# Side-chain swaps in an antibody Fv against a Mariprofundus Hpt domain protein

Target, an Hpt domain-containing protein from Mariprofundus sp. NF: MREGVVAGMDSGLTTSALLDDEKLASLFTMIRAPGKREQLICAFESSGSEHVEKLKLAVAQNDREAFFKRLHSLKGSAGTMALCGLVAICSLREDDEHPLTVSQMSTCAKVVEEVYQHSCSLLRDYQKSSVL

Starting antibody Fv: VH: EVQLQESGPSLVKPSQTLSLTCSVTGDSITRNGWSWIRKFPGNKLEYMGYISSRGGTGYHPSLKSRISITRDTSKNQHYLQLSSVTTEDTATYYCANLRLDYWGEGTLVTVSA VL: DIVLTQSPATLSVTPGDSVSLSCRASQSVEFLLHWYQQKSHESPRLLIKYVLALESGIPSRFSGSGSGTDFTLSINSVETEDFGMYFCQQGTKNGVTFGGGTKLEIK

Predicted structure:
Amino acid sequence: MREGVVAGMDSGLTTSALLDDEKLASLFTMIRAPGKREQLICAFESSGSEHVEKLKLAVAQNDREAFFKRLHSLKGSAGTMALCGLVAICSLREDDEHPLTVSQMSTCAKVVEEVYQHSCSLLRDYQKSSVL
Amino acid sequence: EVQLQESGPSLVKPSQTLSLTCSVTGDSITRNGWSWIRKFPGNKLEYMGYISSRGGTGYHPSLKSRISITRDTSKNQHYLQLSSVTTEDTATYYCANLRLDYWGEGTLVTVSA
Amino acid sequence: DIVLTQSPATLSVTPGDSVSLSCRASQSVEFLLHWYQQKSHESPRLLIKYVLALESGIPSRFSGSGSGTDFTLSINSVETEDFGMYFCQQGTKNGVTFGGGTKLEIK
Repeated sequence: MREGVVAGMDSGLTTSALLDDEKLASLFTMIRAPGKREQLICAFESSGSEHVEKLKLAVAQNDREAFFKRLHSLKGSAGTMALCGLVAICSLREDDEHPLTVSQMSTCAKVVEEVYQHSCSLLRDYQKSSVL
Repeated sequence: EVQLQESGPSLVKPSQTLSLTCSVTGDSITRNGWSWIRKFPGNKLEYMGYISSRGGTGYHPSLKSRISITRDTSKNQHYLQLSSVTTEDTATYYCANLRLDYWGEGTLVTVSA
Repeated sequence: DIVLTQSPATLSVTPGDSVSLSCRASQSVEFLLHWYQQKSHESPRLLIKYVLALESGIPSRFSGSGSGTDFTLSINSVETEDFGMYFCQQGTKNGVTFGGGTKLEIK
């Protein structure tokens, strides 16, 4: 990597792709108590981890109803935490004329898991940088 | 609805500074980050850099020594300055939001003697 | 820089055909791959975010697939309004880069 270690850009571009920092700042402005922000992040991590595992199980069982139920649940949790990238992935849609294939559902579950893991990391990074 | 409009000179001489304005309507520029992108003849797109909602900037390494992105919150505008231009800087210049969801119309800038 | 290589450079088709456009990254971009359409005399228009997610207002005949280094934009039953340029874009901590584009044109 040359002098421009940012490779042209700092990590802010990756953060903005997945996390709406203005929306998260607004949420955290309403939460002033020490440790309440930590509790909120922990709650998201716990519930989100369960949704991701249940999503993967739904794909393995070819259970379309459970698959979309878990996407919807994770979308709601992600939206509360301003995780715009995860919201976008969890907004995957189908209709009667263009139903998702099993392969597409499998790919979606893999992408959701990867985005979820990155999103949790970004929330923790934001917490560290915003302690002031 | 957020709208972006680029403005500035269409012709710039080599060695001069190219200065462009992006006017934003429909939202305050302090609520978002903003990007500049250019498209060369031959359809090659290059991301030039950004200014964040908090005023921090990041630039493409090849441009870092000659690019500046700034803003004026009272005018709801952000600006691109590119110094020491050559004919290889001839391109259509776009402003966009940071996530590249919304783009301006673009403005062609020709660098010619 | 991460290089995105799009193929084919030009794709000539008749309305109603189904097509696939390829984007290959020189190193993994994971899921941070997006697709844009640019028609003549227009600005780029975001079609798909994060490999799979259709932007609001984009018809369901568009879909994306892939991960890591190999990505595909598919158009099921091309319509006359679909002709134009298509670009892939990645945005990682290594910067933002675009592919060279694929021109979709009428046969």

The site is largely helical. The heavy chain (HC) meets the target between Ala7 and Glu22. The light chain (LC) shares part of that stretch and extends over Gly85 to Ile89, the loop residues Arg93 and His98, and the helix from Thr107 to His118.

Binder residues carry an HC or LC prefix, and unprefixed residues are the target's. Numbering is sequential along each chain. All structures and binding outcomes are computed, and none has been tested by experiment. Each candidate is built on the running best and compared with it.

## HC Tyr59Ser

HC Tyr59, in CDR-H2, only grazes Met9. Predicted binding is essentially unchanged by the swap, which is not kept. The serine grazes Met9 too, while LC Lys93 gains contact with Asp10 and HC Pro61 leaves Ala7. The ring probably contributes little at this edge of the site.

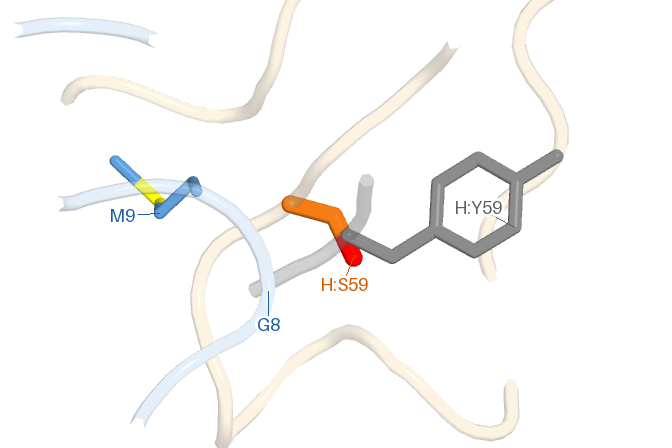
HC Tyr59Ser beside Gly8 and Met9, with the old side chain in gray, the new one in orange and target residues in blue. These views use one predicted model apiece and draw its polar contacts as dashes; only those that persist from model to model count as bonds in the text.

## LC Tyr50Asp

LC Tyr50, in CDR-L2, hydrogen-bonds to the Ala17 backbone and rests against Leu18, Gly85, Ala88 and Ile89. The swap is predicted to impair binding and is dropped. The candidate cannot be placed reliably on the target, so its contacts are unknown. A short, charged aspartate is probably a poor substitute for a ring that covers nonpolar surface and reaches a backbone partner.

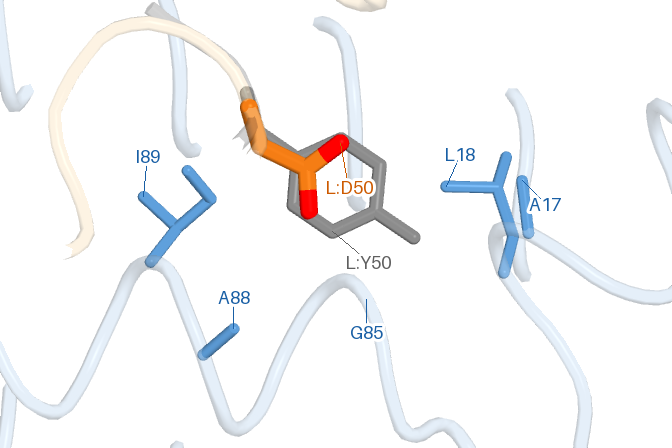
LC Tyr50Asp, overlaid on the earlier design's pose, with Ala17, Leu18, Gly85, Ala88 and Ile89.

## HC Tyr50Met

The heavy chain's own Tyr50, in CDR-H2, lies against Met9 and Leu13 and hydrogen-bonds to Asp10. Replacing it is predicted to be harmless but brings no gain, so the running best stands. Methionine only brushes Met9 and Gly12. HC Pro61 also leaves Ala7, and LC Lys93 loses its backbone hydrogen bond to Thr14. These contacts appear dispensable in this design.

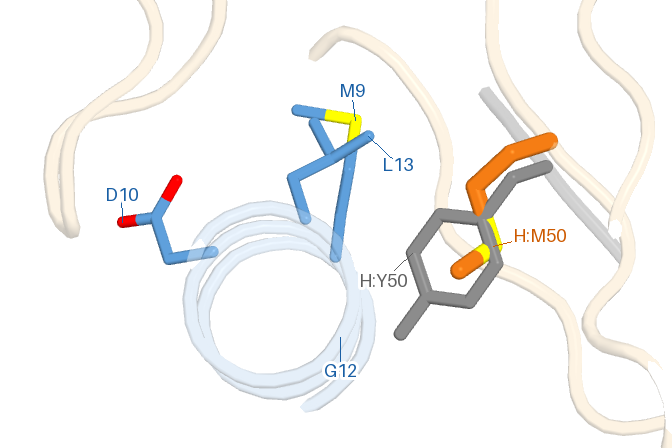
HC Tyr50Met with Met9, Asp10, Gly12 and Leu13.

## LC Ala53Ile

LC Ala53, in CDR-L2, sets its methyl group against Ile89. With isoleucine, the Fv is predicted to bind more weakly, and alanine stays. No dependable binding arrangement emerges. Isoleucine matches the nonpolar character of this surface, so the likelier problem is its branched bulk.

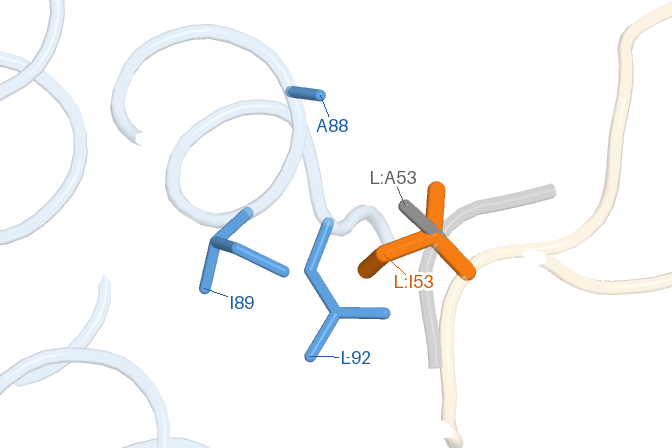
LC Ala53Ile with Ala88, Ile89 and Leu92.

## HC Arg99Gln + LC Leu32Met + LC Leu54Asn

HC Arg99, in CDR-H3, hydrogen-bonds to the Ser16 backbone. LC Leu32, in CDR-L1, lightly touches Thr14 and Leu18, and LC Leu54, in CDR-L2, leans on Arg93. The combination is predicted to be harmful and is set aside. Its position on the target is uncertain, and with three parts of the interface altered at once, no single swap can be blamed.

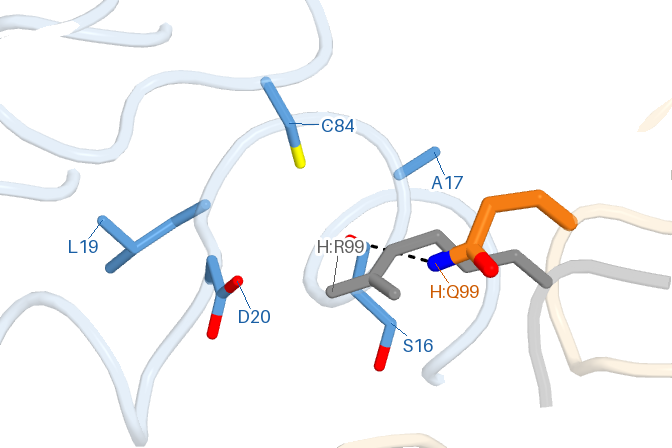
HC Arg99Gln with Ser16, Ala17, Leu19, Asp20 and Cys84.

## LC Ala53Trp

This candidate puts tryptophan in place of LC Ala53, the small residue against Ile89. Predicted binding is weaker, and the swap is discarded. The complex has no well-defined geometry. Since both a branched and an aromatic replacement fare poorly, the position probably has little room to spare.

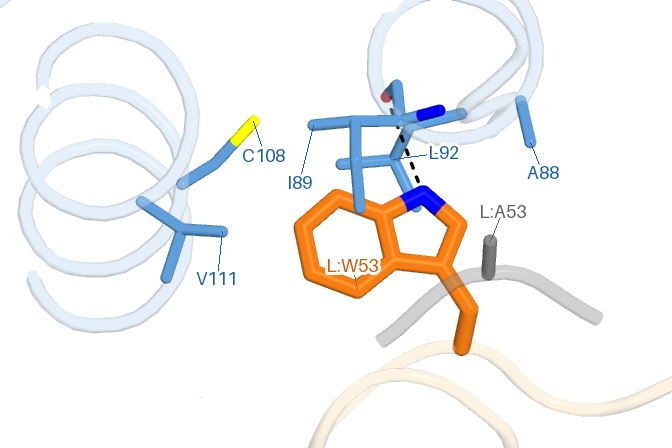
LC Ala53Trp with Ala88, Ile89, Leu92, Cys108 and Val111.

## LC Gly91Leu

LC Gly91, in CDR-L3, makes only faint contact with Thr14. The swap is predicted to improve binding, and the candidate becomes the running best. Leucine settles against Leu13 and Ala17, the Fv shifts on the target, and HC Pro61 loses contact with Ala7. The new side chain plausibly covers nonpolar surface that glycine leaves open, although the shift may also contribute.

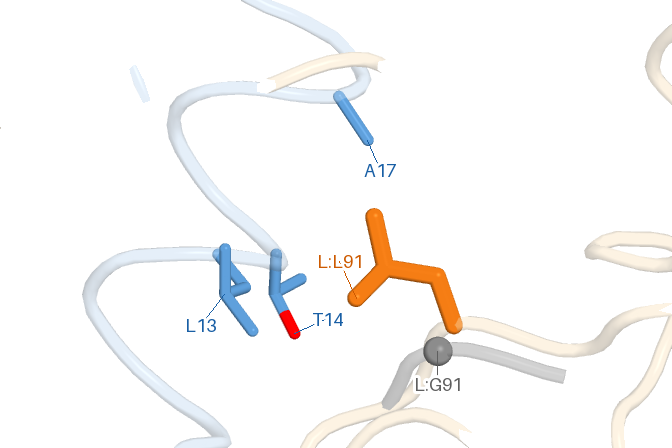
LC Gly91Leu with Leu13, Thr14 and Ala17.

## HC Gly56Val + HC Tyr59Phe + LC Tyr50Pro

HC Gly56, in CDR-H2, has no lasting target contact, and HC Tyr59 grazes Met9. LC Tyr50 still bonds to the Ala17 backbone and covers Leu18, Gly85, Ala88 and Ile89. The candidate is predicted to bind more weakly and is not carried forward. Its placement is unresolved. Loss of the LC Tyr50 ring is a reasonable suspect given the aspartate result, but the effects of the swaps cannot be separated.

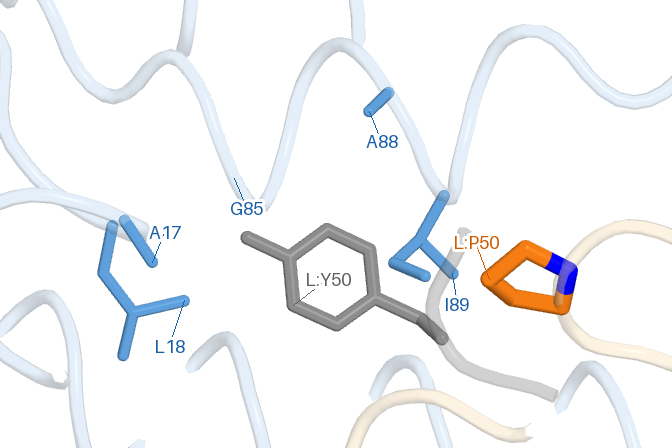
LC Tyr50Pro with Ala17, Leu18, Gly85, Ala88 and Ile89.

## LC Phe31Tyr

In the running best, LC Phe31 of CDR-L1 lies against Val111 and Glu114. Adding a hydroxyl is predicted to be helpful, and the swap is kept. The tyrosine retains only the Glu114 contact. LC Leu91 moves off Ala17, and LC Thr92 and LC Lys93 lose backbone hydrogen bonds to Thr14. A more polar ring may suit a neighboring glutamate, but the contacts do not explain the gain.

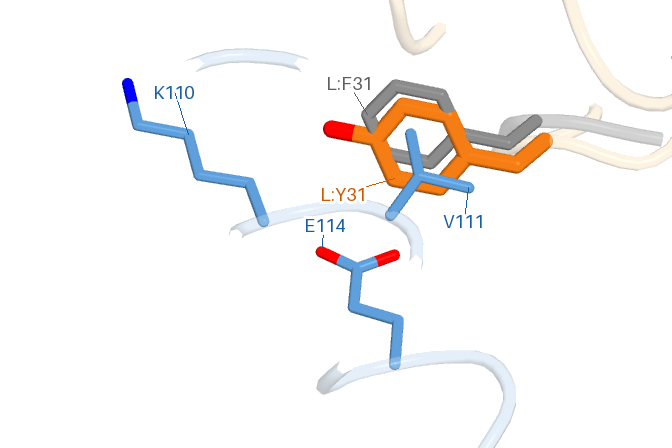
LC Phe31Tyr with Lys110, Val111 and Glu114.

## LC Tyr31Asn + LC Tyr50Arg + LC Thr97Trp

LC Tyr31 rests on Glu114, and LC Tyr50 spans Ala17, Leu18, Gly85, Ala88 and Ile89. LC Thr97, in CDR-L3, has no consistent target partner. Predicted binding is far weaker, so the running best is unchanged. The Fv finds no convincing position on the target. Arginine would bring a charge to the nonpolar patch under LC Tyr50, a plausible liability, though the other swaps may share responsibility.

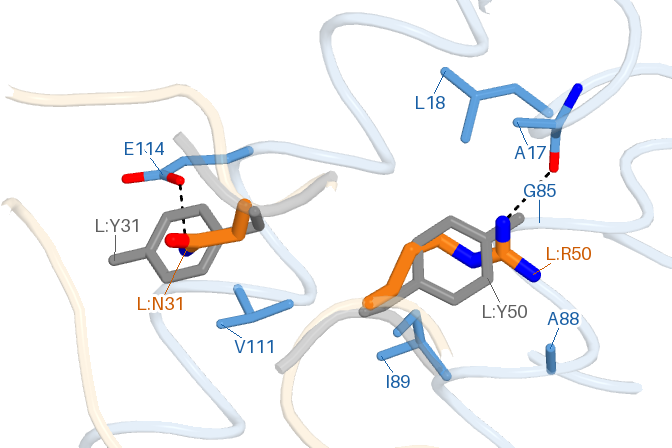
LC Tyr50Arg and LC Tyr31Asn with Ala17, Leu18, Gly85, Ala88, Ile89, Val111 and Glu114.

## LC Gly95Tyr

LC Gly95, in CDR-L3, skims Val6 and Met9. With tyrosine here, the Fv is predicted to bind more tightly, and this becomes the running best.

The tyrosine itself makes no persistent target contact. Instead, the LC Leu91 backbone hydrogen-bonds to Thr14, LC Asn94 bonds to the Leu13 backbone, and LC Asn76 meets His98. LC Leu91 stops packing against Leu13, as does HC Arg99 against Ser16. The benefit is probably indirect: replacing a flexible glycine may favor a loop shape suited to these hydrogen bonds.

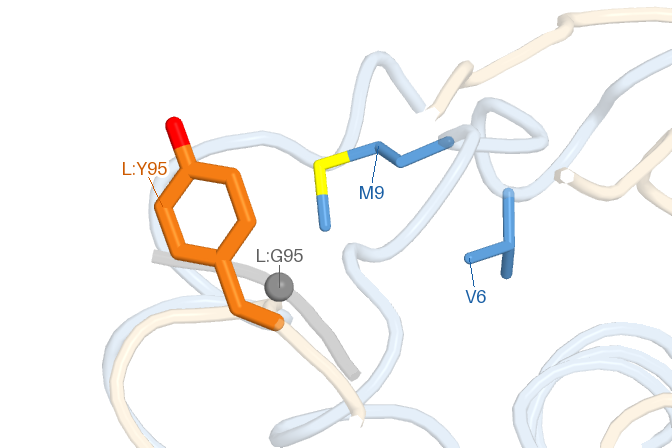
LC Gly95Tyr with Val6 and Met9.

## HC Ser53Arg

HC Ser53, in CDR-H2, touches Glu22 and hydrogen-bonds to it. The swap leaves predicted binding about the same and is not adopted. Arginine forms salt bridges with Asp20, Asp21 and Glu22 and still lies against Glu22. The charges are complementary, but the cost of shedding water and ordering a long side chain may cancel the benefit.

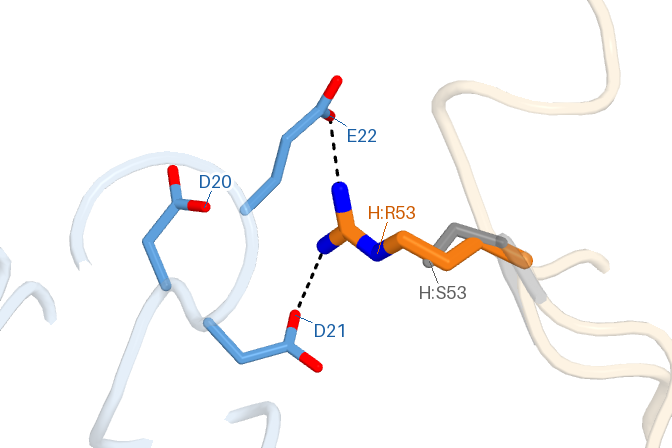
HC Ser53Arg with Asp20, Asp21 and Glu22.

## HC Ser52Pro + LC Tyr31Arg + LC Val96Glu

HC Ser52, in CDR-H2, hydrogen-bonds to Asp10. LC Tyr31 now contacts Val111, Glu114 and Val115 and bonds to His118, while LC Val96, in CDR-L3, brushes Leu13. Together the swaps are predicted to impair binding severely, and they are dropped. No reliable complex is obtained. Proline removes a hydrogen-bonding hydroxyl, and the other swaps put charges near nonpolar residues, so any of them could contribute.

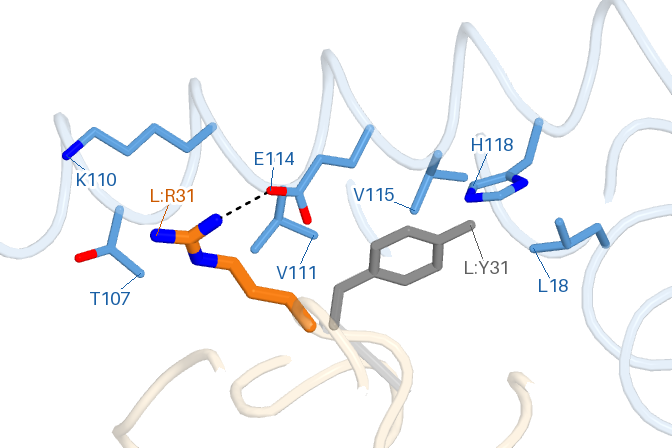
LC Tyr31Arg with Leu18, Thr107, Lys110, Val111, Glu114, Val115 and His118.

## HC Ser53Arg + HC Arg99Val + LC Tyr31Asn

HC Ser53 touches and bonds to Glu22, and HC Arg99 bonds to the Ser16 backbone. LC Tyr31 lies along Val111, Glu114 and Val115, with a hydrogen bond to His118. Predicted binding is stronger, and all three swaps are carried forward.

HC Arg53 forms a salt bridge with Asp21 and rests on Glu22. HC Val99 sits against Ser16 and Ala17, and LC Asn31 touches Val111 and hydrogen-bonds to Glu114. Nearby, LC Glu30 bonds to His118, LC Leu32 meets Leu18 and LC Val51 meets Val111, while LC Asn76 leaves His98.

The smaller side chains may let neighboring residues approach the target more closely. HC Ser53Arg is neutral alone, which suggests that the gain needs at least one of the other swaps, but neither is isolated. LC Tyr31Asn also appears in an earlier, much poorer candidate, so a losing combination does not rule out each of its members.

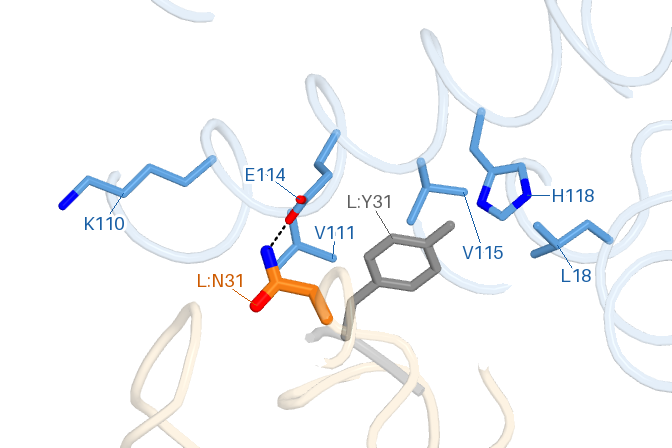
LC Tyr31Asn with Leu18, Lys110, Val111, Glu114, Val115 and His118.

## The resulting design

The best design overall differs from the start by HC Ser53Arg + HC Arg99Val + LC Phe31Asn + LC Gly91Leu + LC Gly95Tyr. It is predicted to bind far more tightly than the starting Fv, and its interface is modelled with confidence.

Final sequence: VH: EVQLQESGPSLVKPSQTLSLTCSVTGDSITRNGWSWIRKFPGNKLEYMGYISRRGGTGYHPSLKSRISITRDTSKNQHYLQLSSVTTEDTATYYCANLVLDYWGEGTLVTVSA VL: DIVLTQSPATLSVTPGDSVSLSCRASQSVENLLHWYQQKSHESPRLLIKYVLALESGIPSRFSGSGSGTDFTLSINSVETEDFGMYFCQQLTKNYVTFGGGTKLEIK

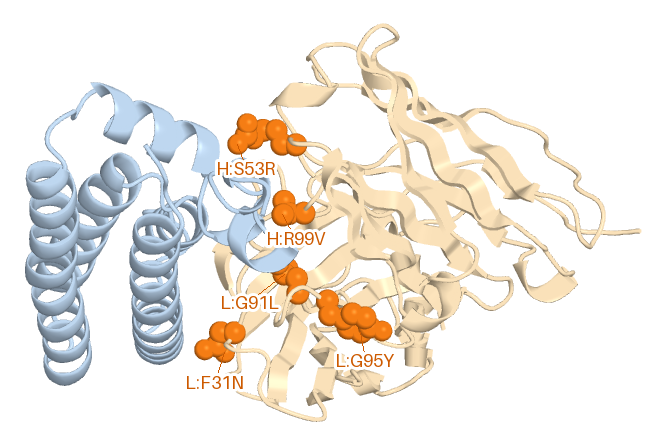
The whole final complex, with the target in pale blue, the binder in pale orange and side chains that differ from the start as orange spheres.

## What the target wants from a binder

The predictions favor a nonpolar center with polar contacts around it. Tyrosine at LC 50 covers Leu18, Gly85, Ala88 and Ile89 while bonding to the Ala17 backbone, and a small residue suits LC 53. LC Val51 and LC Leu52 cover Val111, with the leucine also reaching Leu92, Thr107 and Cys108. HC Tyr47, HC Leu98 and LC Val96 surround Leu13.

In CDR-L3, leucine at LC 91 and tyrosine at LC 95 are favored over glycine. They may ultimately act through loop shape, since the final loop holds Leu13 and Thr14 largely by hydrogen bonds involving backbone atoms.

Arginine at HC 53 facing Asp21, valine at HC 99 against Ala17 and asparagine at LC 31 bonding to Glu114 are favored as a set. HC Ser52 and LC Glu30 add hydrogen bonds to Asp10 and His118, while HC 50 and HC 59 tolerate the single swaps tried.

The predictions argue against bulk at LC 53 and against losing the ring at LC 50. Charges beside Leu13 or Val111 and proline at HC 52 are suspect, though seen only in combination, and added salt bridges alone are not enough to strengthen predicted binding.